# Minibinder design against a Tindallia Stage 0 sporulation protein A homolog

Target sequence: MKILIVNDSRFETLVLETMLKELGLQTNSCDEYNAIEKARSEAPDLILVNLYMKEINGDVLIEKLKKVLPKGIYVLTSSNEKELRTKMKSKNVTTILKTPASKKDLKEMVKKVSTDYLSQ

Starting binder: MSEEDYESLVEILKVIAKALGATGVNIIAKPEDKKIESRMIVDSNDLKKFEEFGNPTKLIADMIINGKKYRITMEYNEKTGELSFSAKEIKEQ

Here is the predicted structure of the unmutated complex.
């Protein structure tokens, strides 16, 4: 399973990337400016997109990414759990993750999205 | 600093320390200062991961945890091989 992290914070990216790699997952990262190009070239299976970013919010970016990589699994991340739940209810964002996420939280999220994908 | 925030910051620190092969990790929490400080010894070869992150000499990053903003500072001393990590709640935004 290949994972792409889209986040404008280098520190948050380092933490997430390190945790996912320790779980044995192939992981790469980019900012919101490069997300579409990276999605096209790398064809990741799972894309973690941060909600609040300088140039474009993650919920909007996910809609654009789905046009380029429609089979990708998308997870919206934020420290703002209330807003994540709001975005999930009002849009076709099916998976959210509150940050900072523990390694346990990441493992459970990956397990859930893998199970749901196979159950389609 | 709440207990939940403390646990989150400590996990982040431990993840970074493990990824860098750190030894001699010492964690100090100062409730009156609302901060965590840690020092560790890292192998210079493991700093490649840190270089992808940015300048390995000093980094300052802000992070929001449960509605509170924390300033994280990481600094590497090339003479000693020591990596310093600190995290402190900041009240302004």
């Amino acid at each position: 399973m290949k994972i792409l992290i889209v986040n404008d914070s280098r520190f948050e990216t380092l933490v997430l990337e390190t945790m996912l790699k320790e779980l044995g997952l192939q992981t790469n990262s980019c900012d919101e400016y490069n997300a579409i190009e990276k999605a096209r070239s790398e064809a990741p299976d799972l894309i973690l997109v941060n909600l609040y970013m300088k140039e474009i919010n993650g919920d909007v970016l996910i809609e654009k990414l789905k046009k380029v990589l429609p089979k990708g699994i998308y997870v919206l991340t934020s420290s703002n759990e209330k807003e994540l739940r709001t975005k999930m209810k009002s849009k076709n964002v099916t998976t959210i993750l509150k940050t900072p996420a523990s390694k346990k939280d990441l493992k459970e999220m990956v397990k859930k999205v893998s199970t749901d994908y196979l159950s389609q | 600093m709440s207990e939940e925030d403390y646990e989150s910051l400590v996990e982040i620190l431990k993840v970074i320390a493990k990824a860098l092969g750190a030894t001699g990790v010492n964690i100090i929490a100062k409730p009156e200062d609302k901060k965590i400080e840690s020092r560790m010894i890292v192998d210079s070869n493991d700093l490649k991961k840190f270089e992808e992150f940015g300048n390995p000499t000093k980094l300052i990053a802000d992070m929001i945890i449960n509605g509170k903003k924390y300033r994280i500072t990481m600094e590497y001393n090339e003479k000693t091989g020591e990596l310093s990590f600190s995290a402190k709640e900041i009240k302004e935004q």

All structures and binding outcomes here are computed predictions, and none has been measured.

## 1. V15T, F50L

With V15T and F50L present, the binder's hold on the target is predicted to tighten. In the binder's first helix, T15 rests against target T18 and M19, as the similarly sized valine did. Loop residue F50 had no stable contact, whereas L50 reaches target L14. That new hydrophobic contact may explain the gain, though neither mutation is tested alone. Both enter the working design.

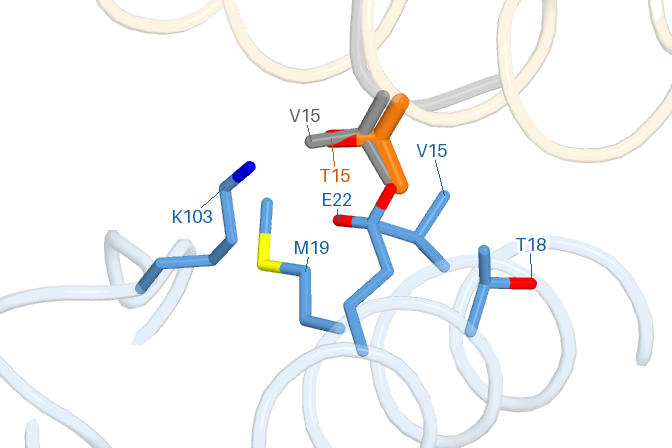
V15T near target T18 and M19, with old side chains gray, new ones orange and target residues blue. In every panel, a dashed line is a polar contact in that particular model; the description keeps to bonds found in a majority of the models.

## 2. S8D, E52K, A61V, I65P

S8D, E52K, A61V and I65P bring a steep drop in predicted affinity, with no reliable binding pose. Binder S8 and E52 only grazed target P100 and R10, while strand residues A61 and I65 lay against target F11 and P100. Proline may disrupt the strand, and lysine may repel R10. The working design stands.

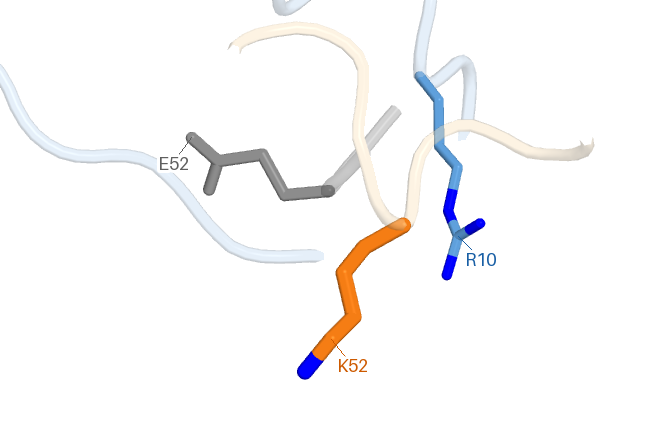
E52K near target R10, overlaid on the earlier pose.

## 3. F53V, M63H

For F53V and M63H, the computed outcome against the working design is a large loss. Binder F53 covered target T13 and L14, and strand residue M63 met target F11. No convincing complex emerges, perhaps because valine covers less surface and histidine brings polarity to a hydrophobic contact.

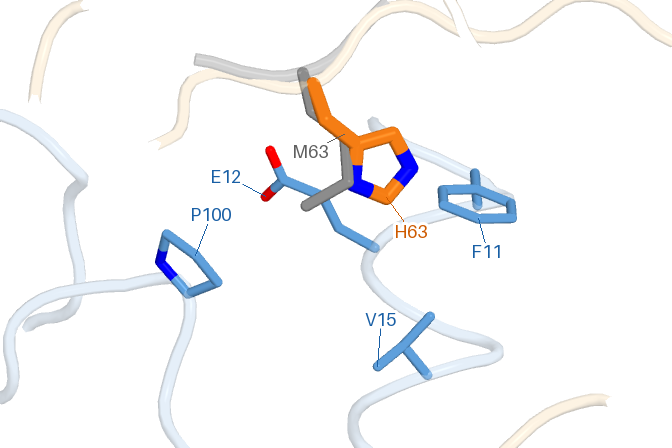
M63H near target F11, V15 and P100, overlaid on the earlier pose.

## 4. I12E, K18E, L50I, F53D

I12E, K18E, L50I and F53D greatly weaken predicted binding, and the binder docks differently. Its helix residue I12 sat on target F11 and V15; E12 instead lies against target P100 and forms a salt bridge with K98. Binder position 18 leaves target E22 and just brushes K103. I50 keeps target L14, but D53 has no lasting contact. The salt bridge apparently cannot replace the lost hydrophobic packing.

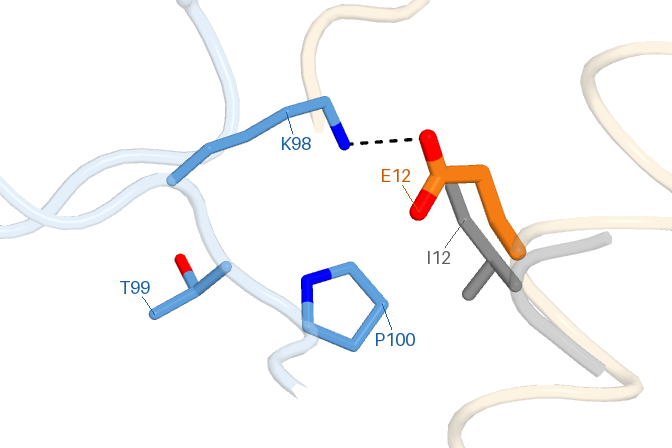
I12E near target K98, T99 and P100, with the old binder overlaid on the new pose.

## 5. E11Y, N66Y

A binder carrying E11Y and N66Y is expected to be far looser than the working design, and its placement is uncertain. Binder E11 lay against target M19 and S102 and hydrogen-bonded to the K103 backbone, while loop residue N66 hydrogen-bonded to target K98. Bulky tyrosines may be unable to reproduce either bond's geometry.

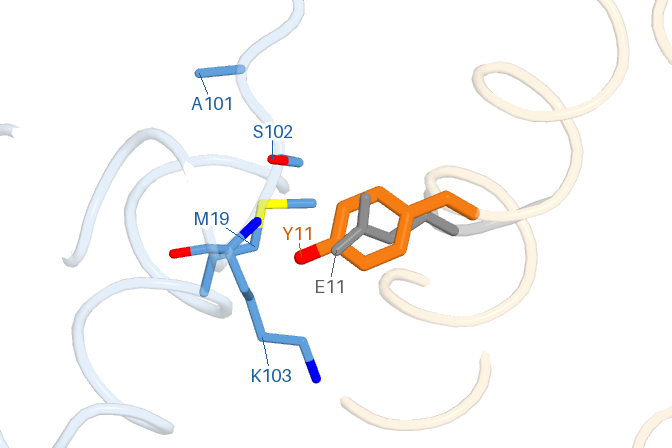
E11Y near target M19, S102 and K103, overlaid on the earlier pose.

## 6. I16R, I72F

Set against the working design, I16R with I72F is predicted to bind much worse. Both isoleucines touched target F11, one from the binder's helix and one from its sheet. No dependable pose remains. Arginine would put a charge beside the ring, and phenylalanine may crowd it.

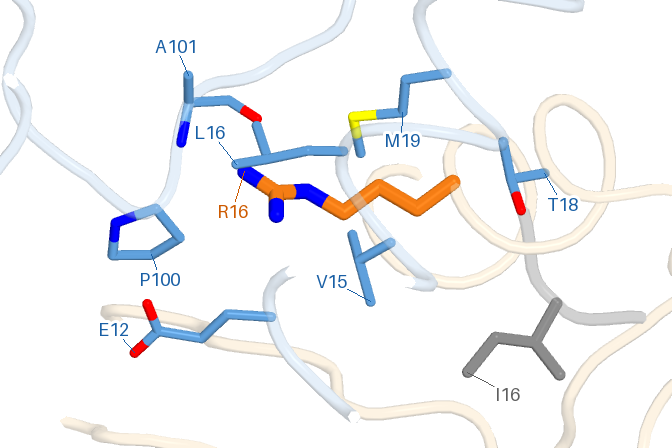
I16R near target E12, V15 and P100, overlaid on the earlier pose.

## 7. L50E, E52D, F53H, I72V

Once L50E, E52D, F53H and I72V are in place, the modelled grip loosens sharply and no clear pose is found. Binder L50 and F53 both covered target L14, so making them polar probably strips away useful packing. The other mutations shorten side chains that grazed target R10 and leaned on F11, respectively.

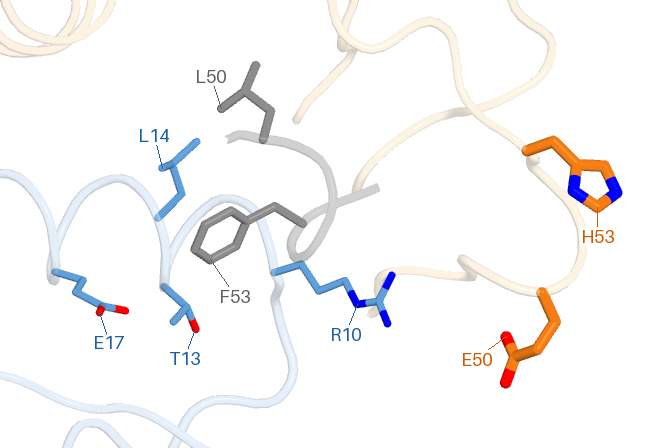
F53H and L50E near target R10, T13 and L14, overlaid on the earlier pose.

## 8. E11Y, I12Y, T15V, A61F

E11Y, I12Y, T15V and A61F send predicted affinity far down, leaving the docking unresolved. T15V merely restores the starting residue by target T18 and M19. The rest place large rings where binder E11 bonded to target K103 and where I12 and A61 met target F11, so crowding is plausible.

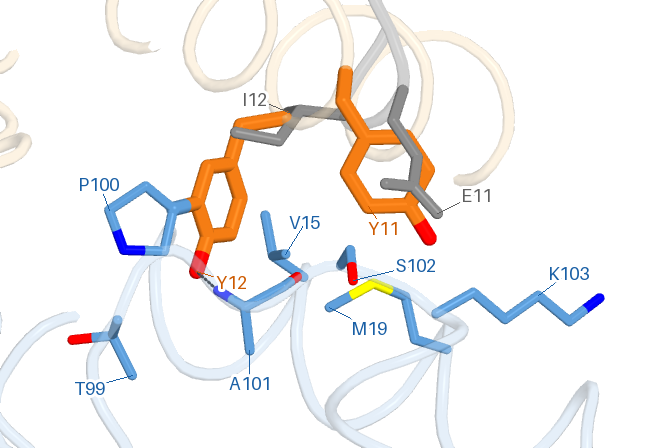
E11Y and I12Y near target V15, M19, P100 and K103.

## 9. E11Y, E52R

The predicted result of E11Y with E52R is a heavy loss, without a trustworthy pose. The binder again gives up the glutamate that bonded to the target K103 backbone. E11Y recurs in poor designs, but here R52 could also contribute by repelling target R10.

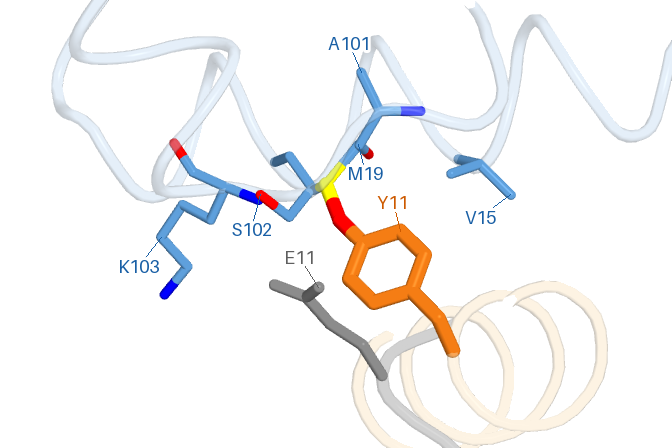
E11Y near target M19, S102 and K103.

## 10. I16N, K18H, F53I, M74I

I16N, K18H, F53I and M74I markedly weaken modelled binding, and no pose is well supported. The binder loses a hydrophobic partner for target F11 at 16, a lysine beside target E22 at 18, and the ring over target T13 and L14 at 53. Any could matter. Its strand residue M74 only skimmed F11.

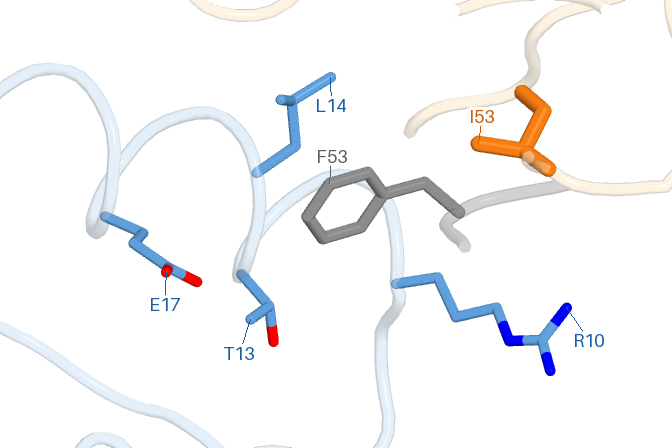
F53I near target T13 and L14, overlaid on the earlier pose.

## 11. I12Y, M74I

With I12Y and M74I, the binder is expected to be much looser and cannot be placed reliably. Since binder M74 hardly reached target F11, suspicion falls more on position 12, where tyrosine may not fit the space isoleucine filled against target F11 and V15.

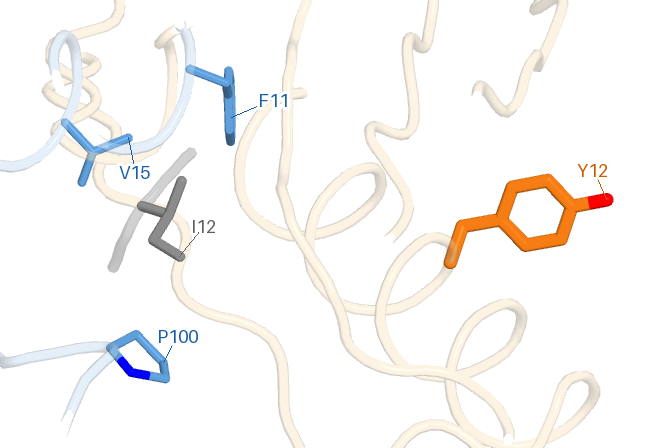
I12Y near target F11, V15 and P100, overlaid on the earlier pose.

## 12. I12F, K18H, M63F, I65W

Compared with the working design, I12F, K18H, M63F and I65W give far worse predicted binding and no settled pose. Aromatic rings replace the binder's aliphatic contacts with target F11, V15 and P100, and histidine replaces the lysine by target E22. Hydrophobicity alone seems insufficient, so shape probably matters too.

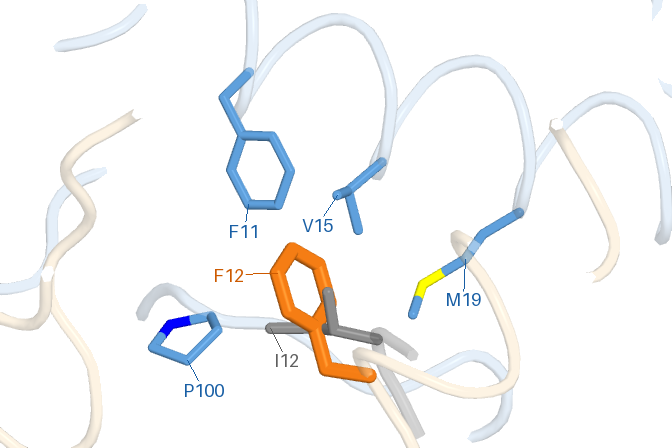
I12F near target F11, V15 and P100, overlaid on the earlier pose.

## 13. E11V, A61P, I64Y, I72T

Given E11V, A61P, I64Y and I72T, the predicted hold slackens greatly, with no credible docking. V11 has no side-chain group to bond to target K103. On the binder's sheet, proline and threonine replace contacts with target F11, and tyrosine enlarges the residue on target S79. Strand distortion by proline is one of several possible causes.

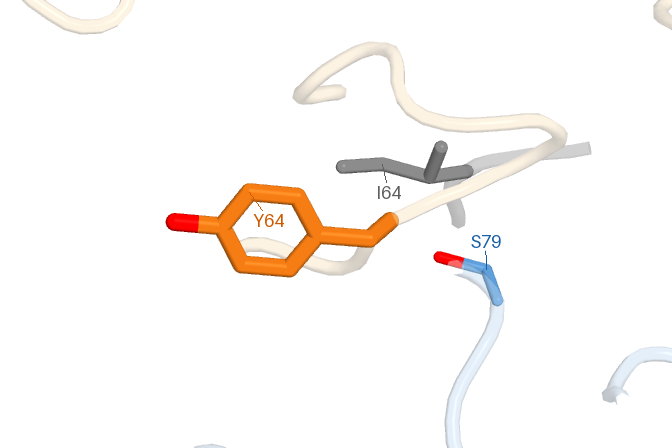
I64Y near target S79.

## 14. A19V, L50F, M63L, I72N

A19V, L50F, M63L and I72N lower computed affinity substantially, and the binder shifts. Its helix residue A19 only brushed target T18, whereas V19 meets target F11, L14 and V15. F50 adds target R10 and F11 to its L14 contact. However, L63 leaves F11 for target P100, and N72 has no stable partner.

Elsewhere, binder E4 gains a salt bridge with target K104, binder I12 trades F11 for target A101 and S102, and binder E11 comes off target M19 and S102. The new contacts seem a poor exchange for the original fit around F11.

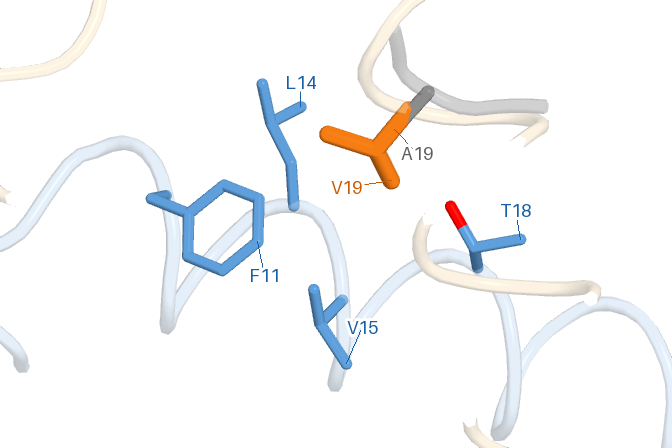
A19V near target F11, L14 and V15, with the old binder overlaid on the new pose.

## 15. E11N, F53R

For E11N and F53R, the modelled outcome is a large loss with no dependable pose. Asparagine is polar but shorter and uncharged, and may not reach the target K103 backbone. Arginine replaces the binder's ring on target T13 and L14 with a positive charge near target R10.

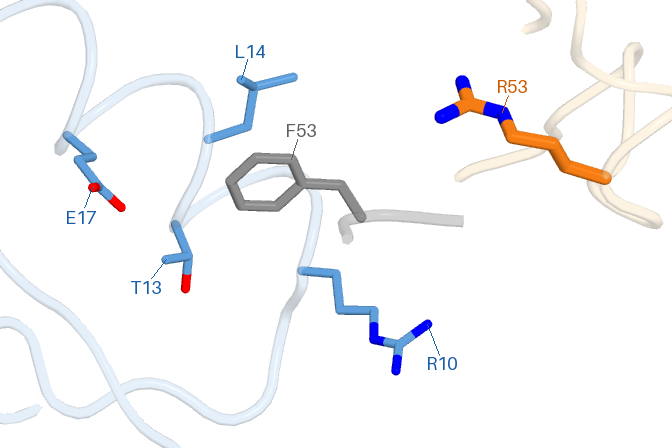
F53R near target R10, T13 and L14, overlaid on the earlier pose.

## 16. I16L, D33E, E52M, L59I

I16L, D33E, E52M and L59I strengthen predicted binding. Binder L16 keeps target F11 and adds L14. M52 also settles on L14, where the glutamate had only grazed target R10. Binder loop residue 33 has no steady contact before or after, and strand residue 59 loses its faint touch on F11. Fuller hydrophobic cover of L14 is the likeliest explanation, though no mutation is isolated. All four join the working design.

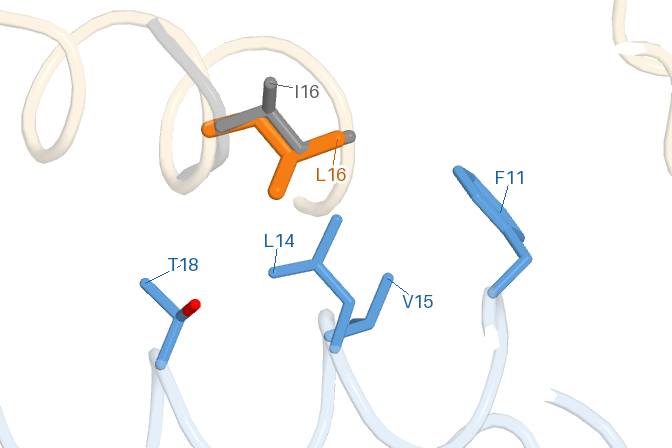
I16L near target F11, L14 and V15.

## 17. S38A, A61E

S38A with A61E is expected to bind far more loosely than the updated working design. Binder strand position 38 makes no stable contact either way. A61 sat against target F11; E61 instead lies against target S9 and R10, hydrogen-bonding to S9 and the R10 and F11 backbone. Binder L16, I59 and M74 gain packing on target T18, R10 and F11, respectively, but binder E11 loses M19, S102 and its K103 bond. Accommodating the glutamate may pull the binder off that anchor.

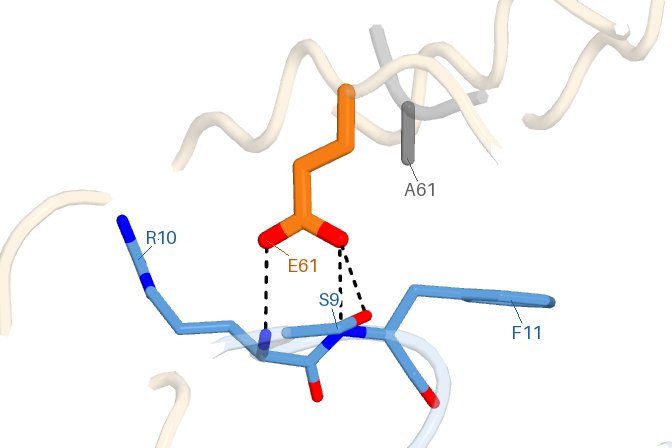
A61E near target S9, R10 and F11.

## 18. L16K, F53P, I65V, M74R

Relative to the working design, L16K, F53P, I65V and M74R are predicted to be much worse, with no well-defined pose. Binder L16 covered target F11 and L14 and M74 skimmed F11, so both new charges probably face hydrophobic surface. Proline removes the ring that in the working design meets target R10 and F11, and valine shortens the contact with target P100.

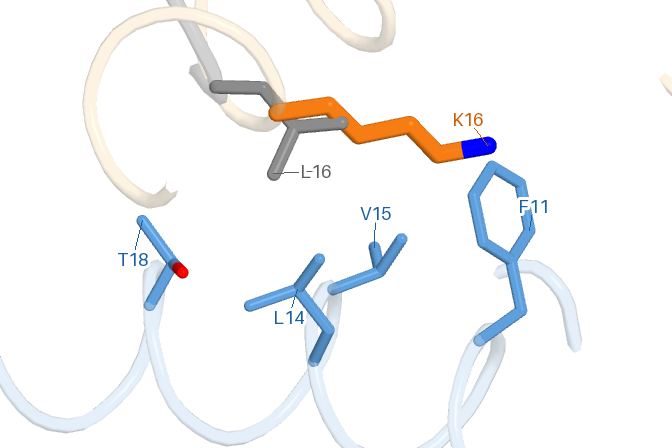
L16K near target F11, L14 and V15.

## 19. F53Y, A61E

With F53Y and A61E present, the predicted hold loosens greatly. Y53 differs by just a hydroxyl, yet does not keep the contacts with target R10 and F11. Binder E61 again bonds to target S9 and the R10 and F11 backbone, while the bonds from binder E11 to target K103 and binder N66 to target K98 disappear. The repeat points toward A61E, although it is never tested alone.

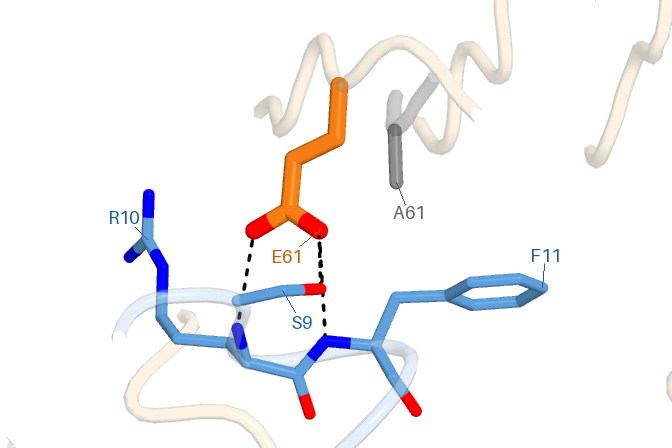
A61E beside target S9, R10 and F11.

## Final design and what the target favors

Design 16 is the best overall, carrying V15T, I16L, D33E, F50L, E52M and L59I. It is predicted to bind far better than the starting binder, with a confidently modelled interface.

Final sequence: MSEEDYESLVEILKTLAKALGATGVNIIAKPEEKKIESRMIVDSNDLKKLEMFGNPTKIIADMIINGKKYRITMEYNEKTGELSFSAKEIKEQ

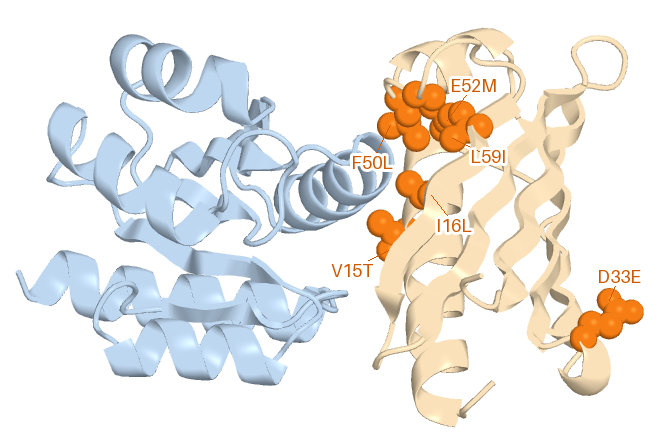
The final complex, with the target pale blue, the binder pale orange and side chains that differ from the start as orange spheres.

The predictions favor a close hydrophobic fit around target F11, supplied by binder I12, L16, F53, A61, M63 and I72. That means aliphatic side chains at 12, 16 and 72, flexible methionine at 63, small alanine at 61 and phenylalanine at 53. Both improvements add packing on neighboring target L14, through binder L16, L50 and M52.

At the edges, the favored binder keeps T15 on target T18 and M19, I64 on target S79 and I65 on target P100. Its polar anchors are E11, bonded to the target K103 backbone, and N66, bonded to target K98.

The predictions disfavor charges or extra bulk around F11, prolines in the contacting strand, replacement of E11 or F53, and new polar bonds that displace existing contacts. Since mutations always come in groups, these preferences at single positions remain inferences.